A glutamine at the end of a helix sat in the middle of the site, with side chains from a nanobody gathered around it. It belonged to the target, a homeobox domain-containing protein from a fungus of uncertain classification. All the structures and binding outcomes described here were computational estimates, and none was measured.

The target sequence was: RPKRKRITPDQLHILTELFQQTDTPNHDLREKIAKKLNMTNREVQVWFQNRRAKVNRLRLQQQQQQQ

The starting nanobody was: QVQLQESGGGLVQAGGSLRLSCAASGNTFSVGPMGWYRQAPGKERELVASIALVGIELYADSVKGRFTISRDNAKNTVYLQMNSLKPEDTAVYYCAAIRRGRPAFGNPGPSAYDYWGQGTQVTVSS

The two are predicted to dock like this:
């Protein structure tokens, strides 16, 4: 069984731009993204989950700085 | 800087079709995702469809199956084919674009778009 490859810089760039369009792609959209990027649907889902968490952490840090 | 110019709006009967075009000019190398928003009187501007550089499309539920977005990267132009039009589709339609390579710091929505056109009126009569 082949090992999971790391996300390439080109894949990351595309995923980041797609996140600007939506932060919660449904199953059908994830299938399109996965096919285009040669990833699995689950890998796309996890990437979006992790990205949402990162954006939320950054947003909360910014709010705390505004006191 | 990037300018967006919409065309193709107008008056059409319910059940009819229209095709909108949006041409980007200026520093078009810096244009990433493009899309269409619409705003009806008294309502907030809402996403209709968007398309990434790689051709991945996103649609609002209200237009799925009726509208098709596409882009021609060589011409820096995005299109919206609108079929089976309804009176509820009546709105000003705005072309919008996100700058290529922009860090994704916020949630999706109109505020994520860097460039906006002036809008084109679509009116669907019953």
């Amino acid at each position: 069984r082949p090992k999971r490859k790391r996300i390439t810089p080109d894949q990351l760039h595309i995923l980041t731009e797609l996140f600007q369009q939506t932060d919660t792609p449904n199953h059908d959209l994830r299938e399109k993204i996965a096919k285009k990027l040669n990833m699995t649907n689950r890998e796309v889902q996890v990437w979006f989950q992790n990205r949402r968490a990162k954006v939320n952490r950054l947003r909360l840090q910014q709010q705390q700085q505004q006191q | 800087q990037v300018q967006l110019q919409e065309s193709g709006g107008g008056l059409v009967q319910a059940g009819g079709s229209l095709r909108l075009s949006c041409a980007a000019s200026g520093n078009t190398f810096s244009v990433g995702p493009m899309g269409w928003y619409r705003q009806a009187p008294g309502k907030e501007r809402e996403l209709v469809a968007s398309i990434a550089l790689v051709g991945i499309e996103l649609y609002a539920d209200s237009v799925k199956g009726r509208f098709t977005i596409s882009r021609d990267n060589a011409k820096n132009t995005v299109y919206l084919q609108m079929n089976s039009l309804k009176p509820e589709d009546t709105a000003v339609y705005y072309c919008a674009a996100i700058r290529r390579g922009r860090p994704a710091f916020g949630n999706p929505g109109p505020s994520a778009y860097d460039y906006w056109g002036q809008g084109t009126q679509v009116t669907v009569s019953s």

That glutamine, Q21, formed a hydrogen bond with binder S50 and lay against binder P33 and L58. The binder's CDR2 loop covered a largely hydrophobic patch of target I14, L18, I33 and K36, while CDR3 reached target Q20, T22, D23 and R51. Each step applied a pair of swaps to the best design so far, called the reference.

As long as A52H and V54T were included, the binder was predicted to outbind the starting design. In CDR2, the small A52 had only grazed target L18 and Q21, whereas histidine rested against target I14, E17 and L18 and hydrogen-bonded to E17. T54 kept valine's contacts with target I14 and K36, including a backbone hydrogen bond to K36, so histidine seemed the likelier contributor. Both swaps entered the reference.

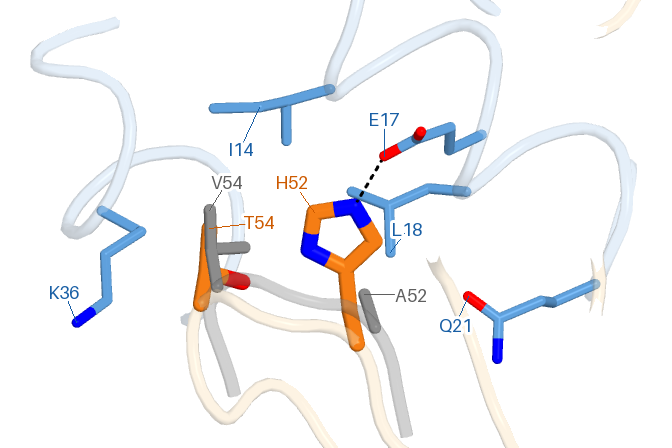
A52H and V54T are shown with old side chains in gray, new ones in orange, and target I14, E17, L18, Q21 and K36 in blue. The close-ups each come from a single predicted structure, whose polar contacts are dashed; the text counts only contacts that most of the models share.

For G101A with F105R, both in CDR3, predicted affinity was essentially unaltered. Position 101 traded a faint touch on target E17 for one on H13. F105 had leaned on target R51, K54 and L58, while arginine only skimmed target L58 and Q62. Binder R100 gained a hydrogen bond to target H13 and a salt bridge to E17, perhaps offsetting the lost ring. The reference stayed.

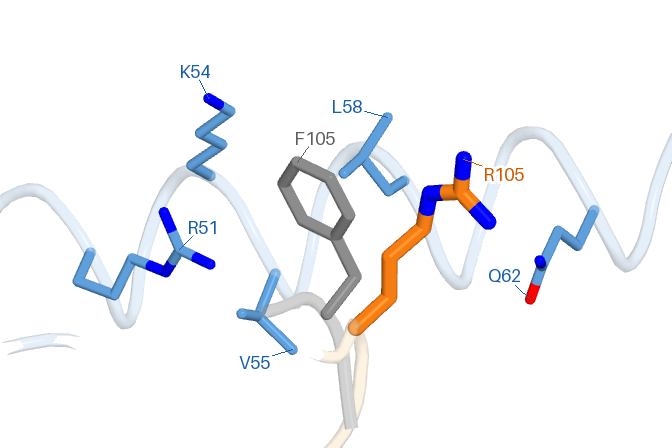
F105R is shown with target R51, K54, V55, L58 and Q62.

With S50Y and N107I in place, modelled binding was far weaker than for the reference. No reliable pose emerged, so the new contacts were unknown. Binder S50 had hydrogen-bonded to target Q21, while N107 had merely brushed target V55, suggesting that a bulky tyrosine crowded the glutamine.

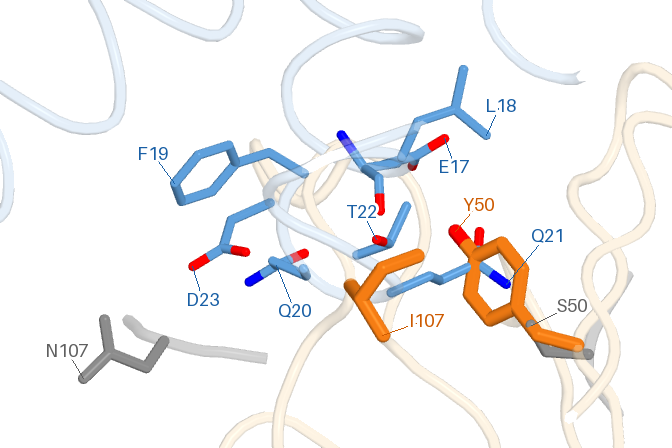
N107I and S50Y are laid onto the earlier design's pose, with target E17, L18, F19, Q20, Q21, T22 and D23.

In the variant carrying H52M and P103Y, the binder's predicted hold was weaker, and the complex could not be placed with confidence. Methionine could not have reproduced histidine's hydrogen bond to target E17. Binder P103 had made no steady contact, but replacing a proline might also have loosened CDR3.

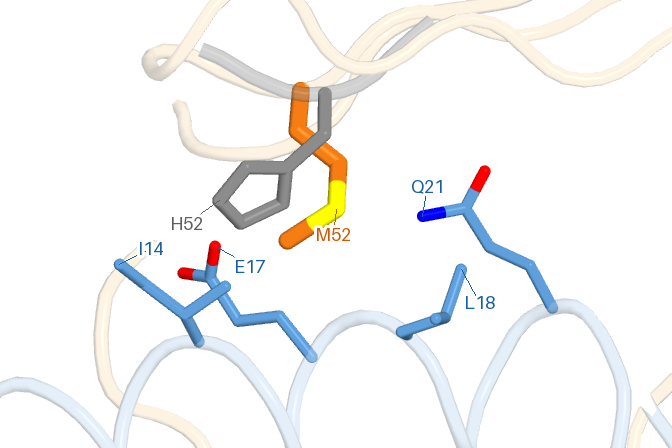
H52M appears beside target I14, E17, L18 and Q21.

When T54W and N107L were introduced, the computed complex was far weaker, with no dependable structure. Tryptophan may have been too large for threonine's place against target I14 and K36. However, this step again put a hydrophobic residue at binder position 107, near target V55, which could also have mattered.

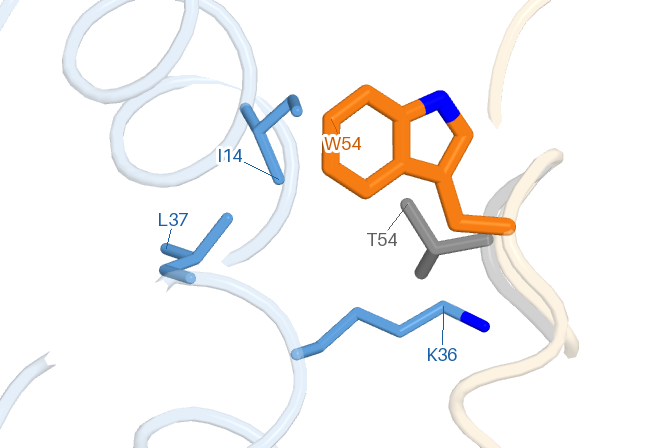
T54W is drawn with target I14, K36 and L37.

As long as it carried T54V and A104G, the binder was expected to track the reference closely. Valine made the same contacts as threonine with target I14 and K36. Glycine kept the hydrogen bond from position 104 to target R51, which used the backbone and needed no side chain, and the backbone of binder P103 also bonded to R51. Neither swap was kept from this step.

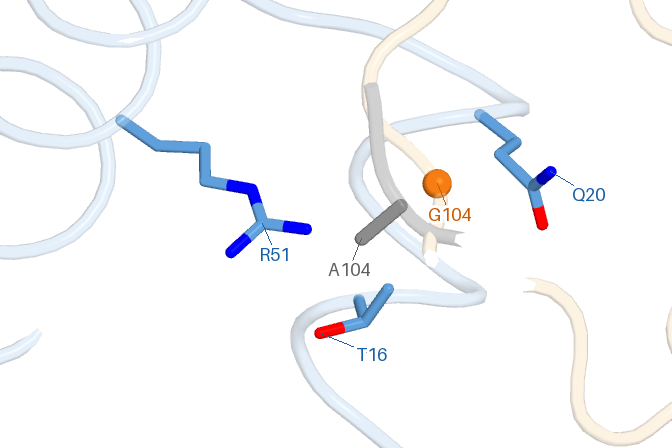
A104G is shown with target T16, Q20 and R51.

Predicted affinity for S50R with T54I was severely compromised, and the pose was unresolved. Isoleucine was a modest enlargement beside target I14 and K36, whereas arginine put a long, charged chain where serine had met target Q21. Crowding at binder position 50 was again a plausible cause.

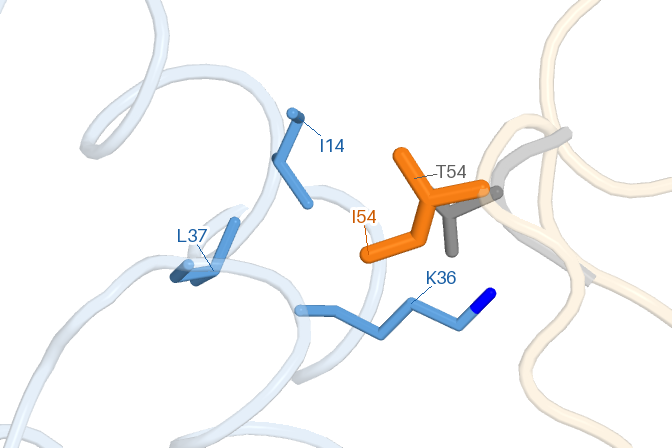
T54I appears with target I14, K36 and L37.

With L58I and G106S in place, predicted binding was stronger than for the reference. In CDR2, isoleucine retained leucine's contacts with target Q21 and T22 and also reached L29, so its different branching may have fitted that surface better. In CDR3, serine kept a light touch on target F19 and added one on V55. The pair was carried forward, with the credit undivided.

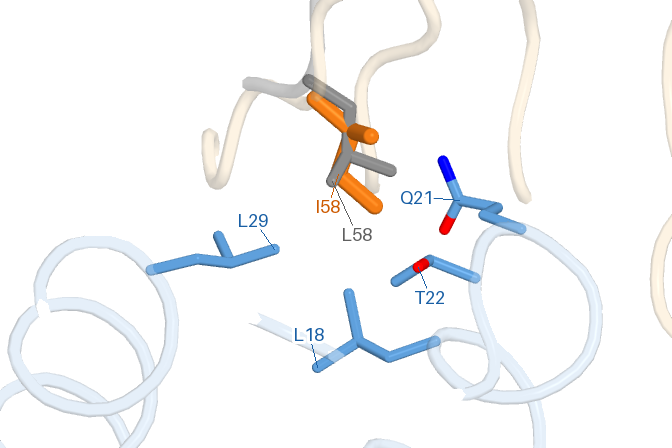
L58I is drawn with target L18, Q21, T22 and L29.

In the H52R and T54S variant, the modelled hold on the target was far weaker, and no trustworthy pose was found. Binder H52 had fitted against target I14 and L18 while bonding to E17. Arginine might look a natural partner for that glutamate, but its length and charge probably suited the hydrophobic neighbors poorly. Serine also removed a methyl group near target I14 and K36.

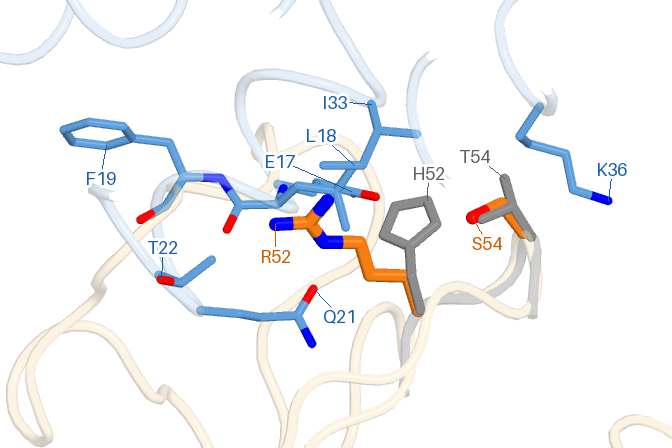
H52R and T54S are laid onto the earlier design's pose, with target E17, L18, F19, Q21, T22, I33 and K36.

When H52A and T54V were introduced, restoring the starting residues, the predicted complex was weaker. Alanine lost the bond to target E17 and only grazed L18 and Q21, while valine preserved threonine's contacts. Because T54V had already appeared in a neutral step, the evidence pointed to the loss of histidine.

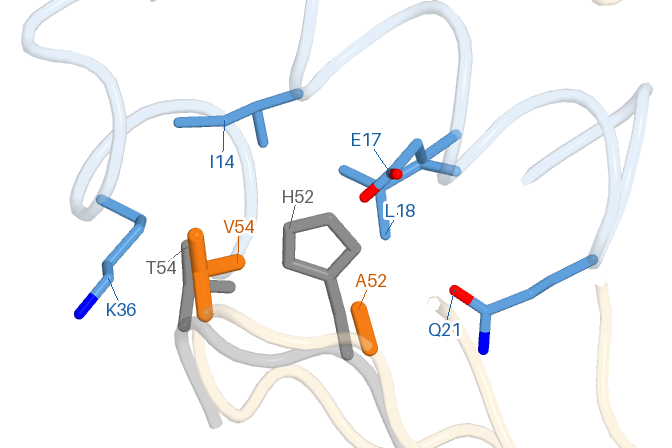
H52A and T54V are shown with target I14, E17, L18, Q21 and K36.

As long as I56M and R102E were included, the binder was predicted to underperform the reference. Methionine still met target L18, I33 and K36, but nearby binder T54 lost its backbone bond to K36, hinting that CDR2 had shifted. In CDR3, glutamate gave up arginine's faint contacts with target T16 and Q20. A new salt bridge from binder R100 to target E17, and contact between binder F105 and target V55, did not compensate.

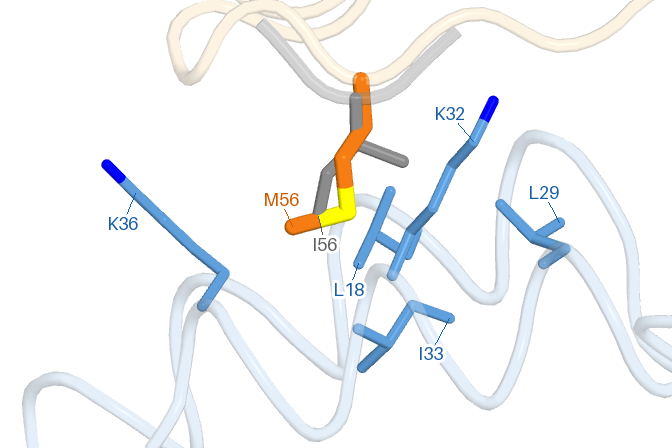
I56M appears among target L18, L29, K32, I33 and K36.

For T54V with P108D, computed affinity was badly compromised. Valine once more kept the contacts of position 54. In CDR3, P108 had lain across target Q20, Q21, T22 and D23, but aspartate scarcely reached Q20, possibly because the like charge of D23 repelled it. Binder F105 also came off target L58, although binder Y113 gained a hydrogen bond to target Q21.

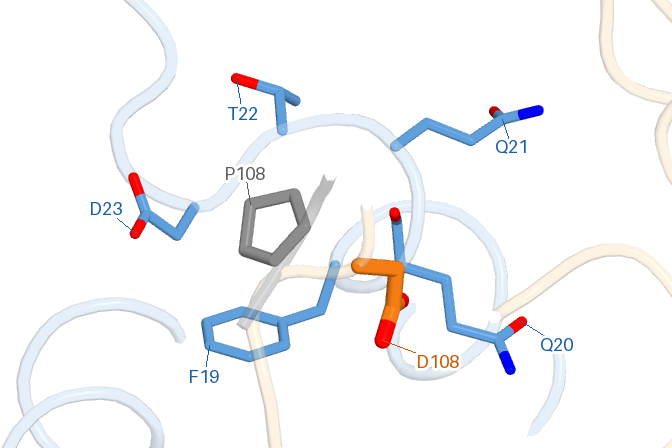
P108D is drawn with target F19, Q20, Q21, T22 and D23.

With S50G and F105W in place, modelled binding was stronger, and this design became the reference. Glycine surrendered serine's hydrogen bond to target Q21, but the backbone of binder M34 bonded to that glutamine instead. The larger tryptophan ring kept target K54 and L58 and added R51, whose long side chain can lie against an aromatic face. Binder P108 also gained contact with target F19, and binder A112 with target Q20. Either swap could have driven the gain.

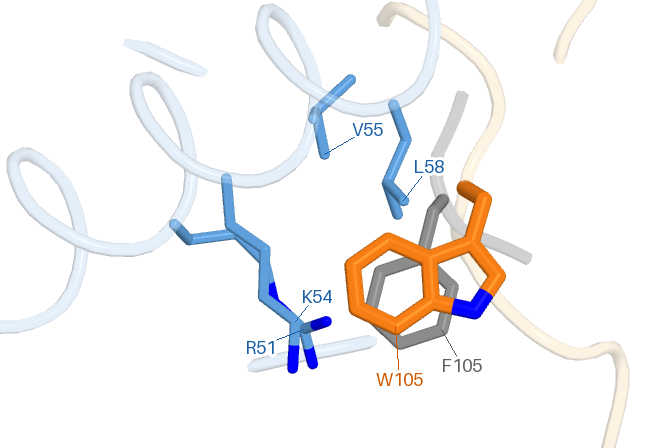
F105W is shown with target R51, K54, V55 and L58.

In the variant with G50R and G101A, the binder's expected hold was far weaker, and its placement was uncertain. Both glycines had made only glancing contacts, G50 with target Q21 and G101 with target H13 and E17. G101A had been tolerated in an earlier pair, whereas every large residue at position 50 had accompanied a steep fall, so arginine was the main suspect.

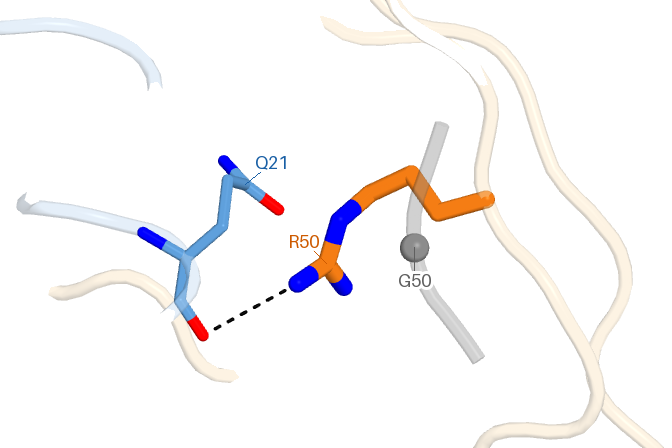
G50R appears beside target Q21.

When E57R and Y113K were introduced, the predicted complex was far weaker and had no credible pose. In CDR3, the swap removed a tyrosine that hydrogen-bonded to target Q21. In CDR2, E57 had only brushed target L29, but both swaps added positive charge against a target already rich in arginine and lysine. Either effect might have contributed.

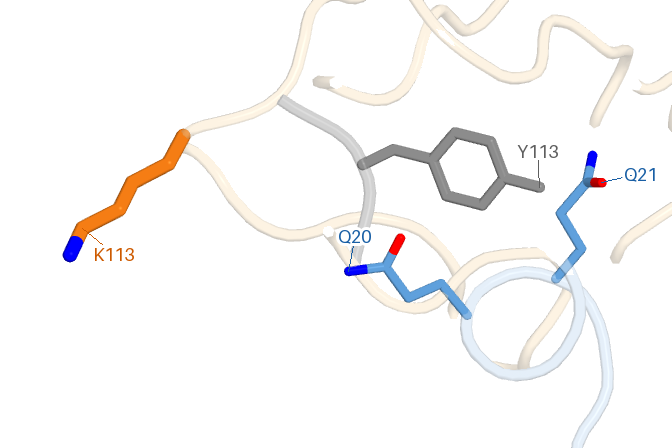
Y113K is laid onto the earlier design's pose, with target Q20 and Q21.

As long as it carried T54A and P108I, the binder was expected to fall short of the reference. Alanine kept its backbone bond and contact with target K36 but no longer reached I14. Isoleucine held target F19 and D23 while losing proline's contacts with Q20 and T22, and binder A104 left target T16. These losses apparently outweighed a new bond between the backbones of binder G109 and target Q20.

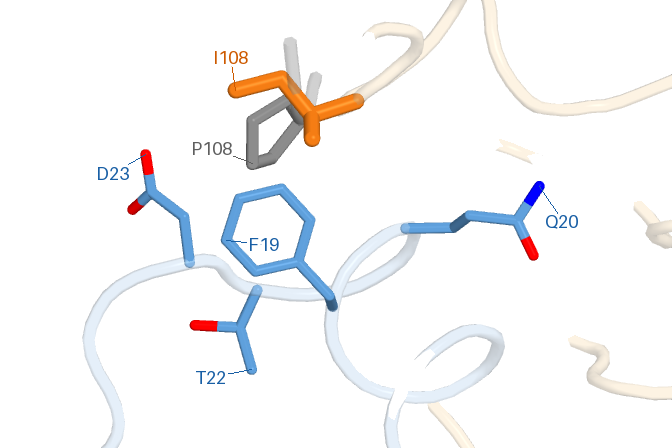
P108I is drawn with target F19, Q20, T22 and D23.

Predicted affinity for T54E with R100N was sharply reduced. Glutamate kept threonine's contacts and even added a salt bridge to target K36, while position 100 in CDR3 remained only marginally in touch with target E17. Binder A104 and A112 both slipped off target Q20, but the contacts did not readily explain so large a drop.

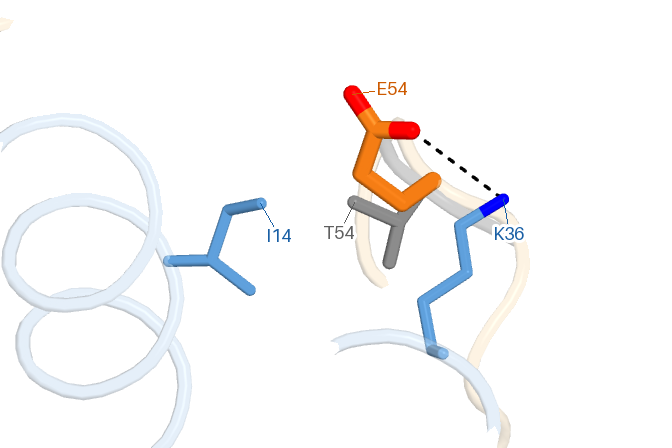
T54E is shown with target I14 and K36.

With A104G and P108T in place, computed binding was stronger than for the reference, and both swaps were kept. Threonine lost target T22 but stayed against F19, Q20 and D23, and it hydrogen-bonded to the backbone of F19, which neither a proline nor an isoleucine side chain could do. Glycine gave up most of alanine's contact with target T16 and Q20, perhaps letting CDR3 resettle. New hydrogen bonds joined the backbone of binder W105 to target R51, and that of binder G109 to the backbone of target Q20.

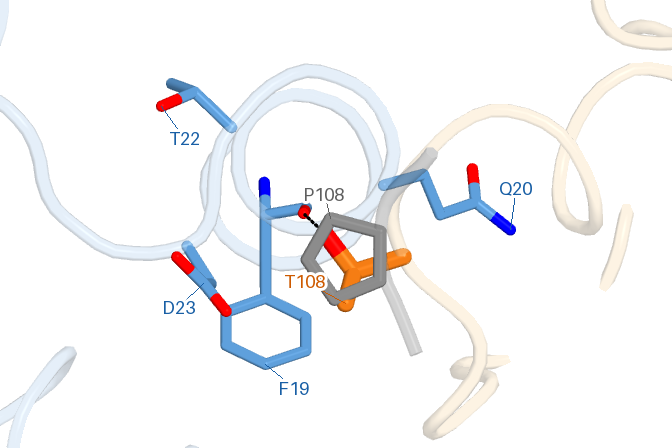
P108T appears with target F19, Q20, T22 and D23.

That design was the best overall, carrying S50G, A52H, V54T, L58I, A104G, F105W, G106S and P108T. It was predicted to bind far better than the starting nanobody, although confidence in its modelled interface was only moderate.

Its sequence was: QVQLQESGGGLVQAGGSLRLSCAASGNTFSVGPMGWYRQAPGKERELVAGIHLTGIEIYADSVKGRFTISRDNAKNTVYLQMNSLKPEDTAVYYCAAIRRGRPGWSNTGPSAYDYWGQGTQVTVSS

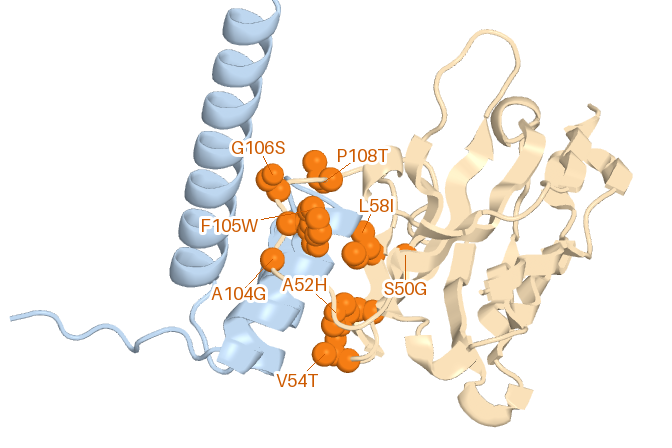
The whole final complex is shown with the target in pale blue, the binder in pale orange, and side chains that differ from the start as orange spheres.

Because the swaps came in pairs, the preferences of single positions remained inferences. In CDR2, the predictions favored histidine at 52, covering target I14 and L18 while bonding to E17. They also favored a compact, branched threonine or valine at 54 beside target I14 and K36, isoleucine at 56 against target L18 and I33, and isoleucine at 58 reaching target L29. Around target Q21, they favored a very small residue at binder position 50, with hydrogen bonds supplied by binder Y113 and the M34 backbone. In CDR3, they favored glycine, tryptophan and serine at 104 to 106, near the target helix bearing R51 and V55, and threonine at 108 to bond with the backbone of target F19.

The changes to avoid, by the same predictions, were bulk at binder position 50, replacement of H52, and aspartate at 108. With less certainty, they also argued against a much larger, smaller or charged residue at 54, methionine at 56, a hydrophobic residue at 107, and loss of Y113. On the whole, they favored a close fit and well-placed hydrogen bonds over added charge.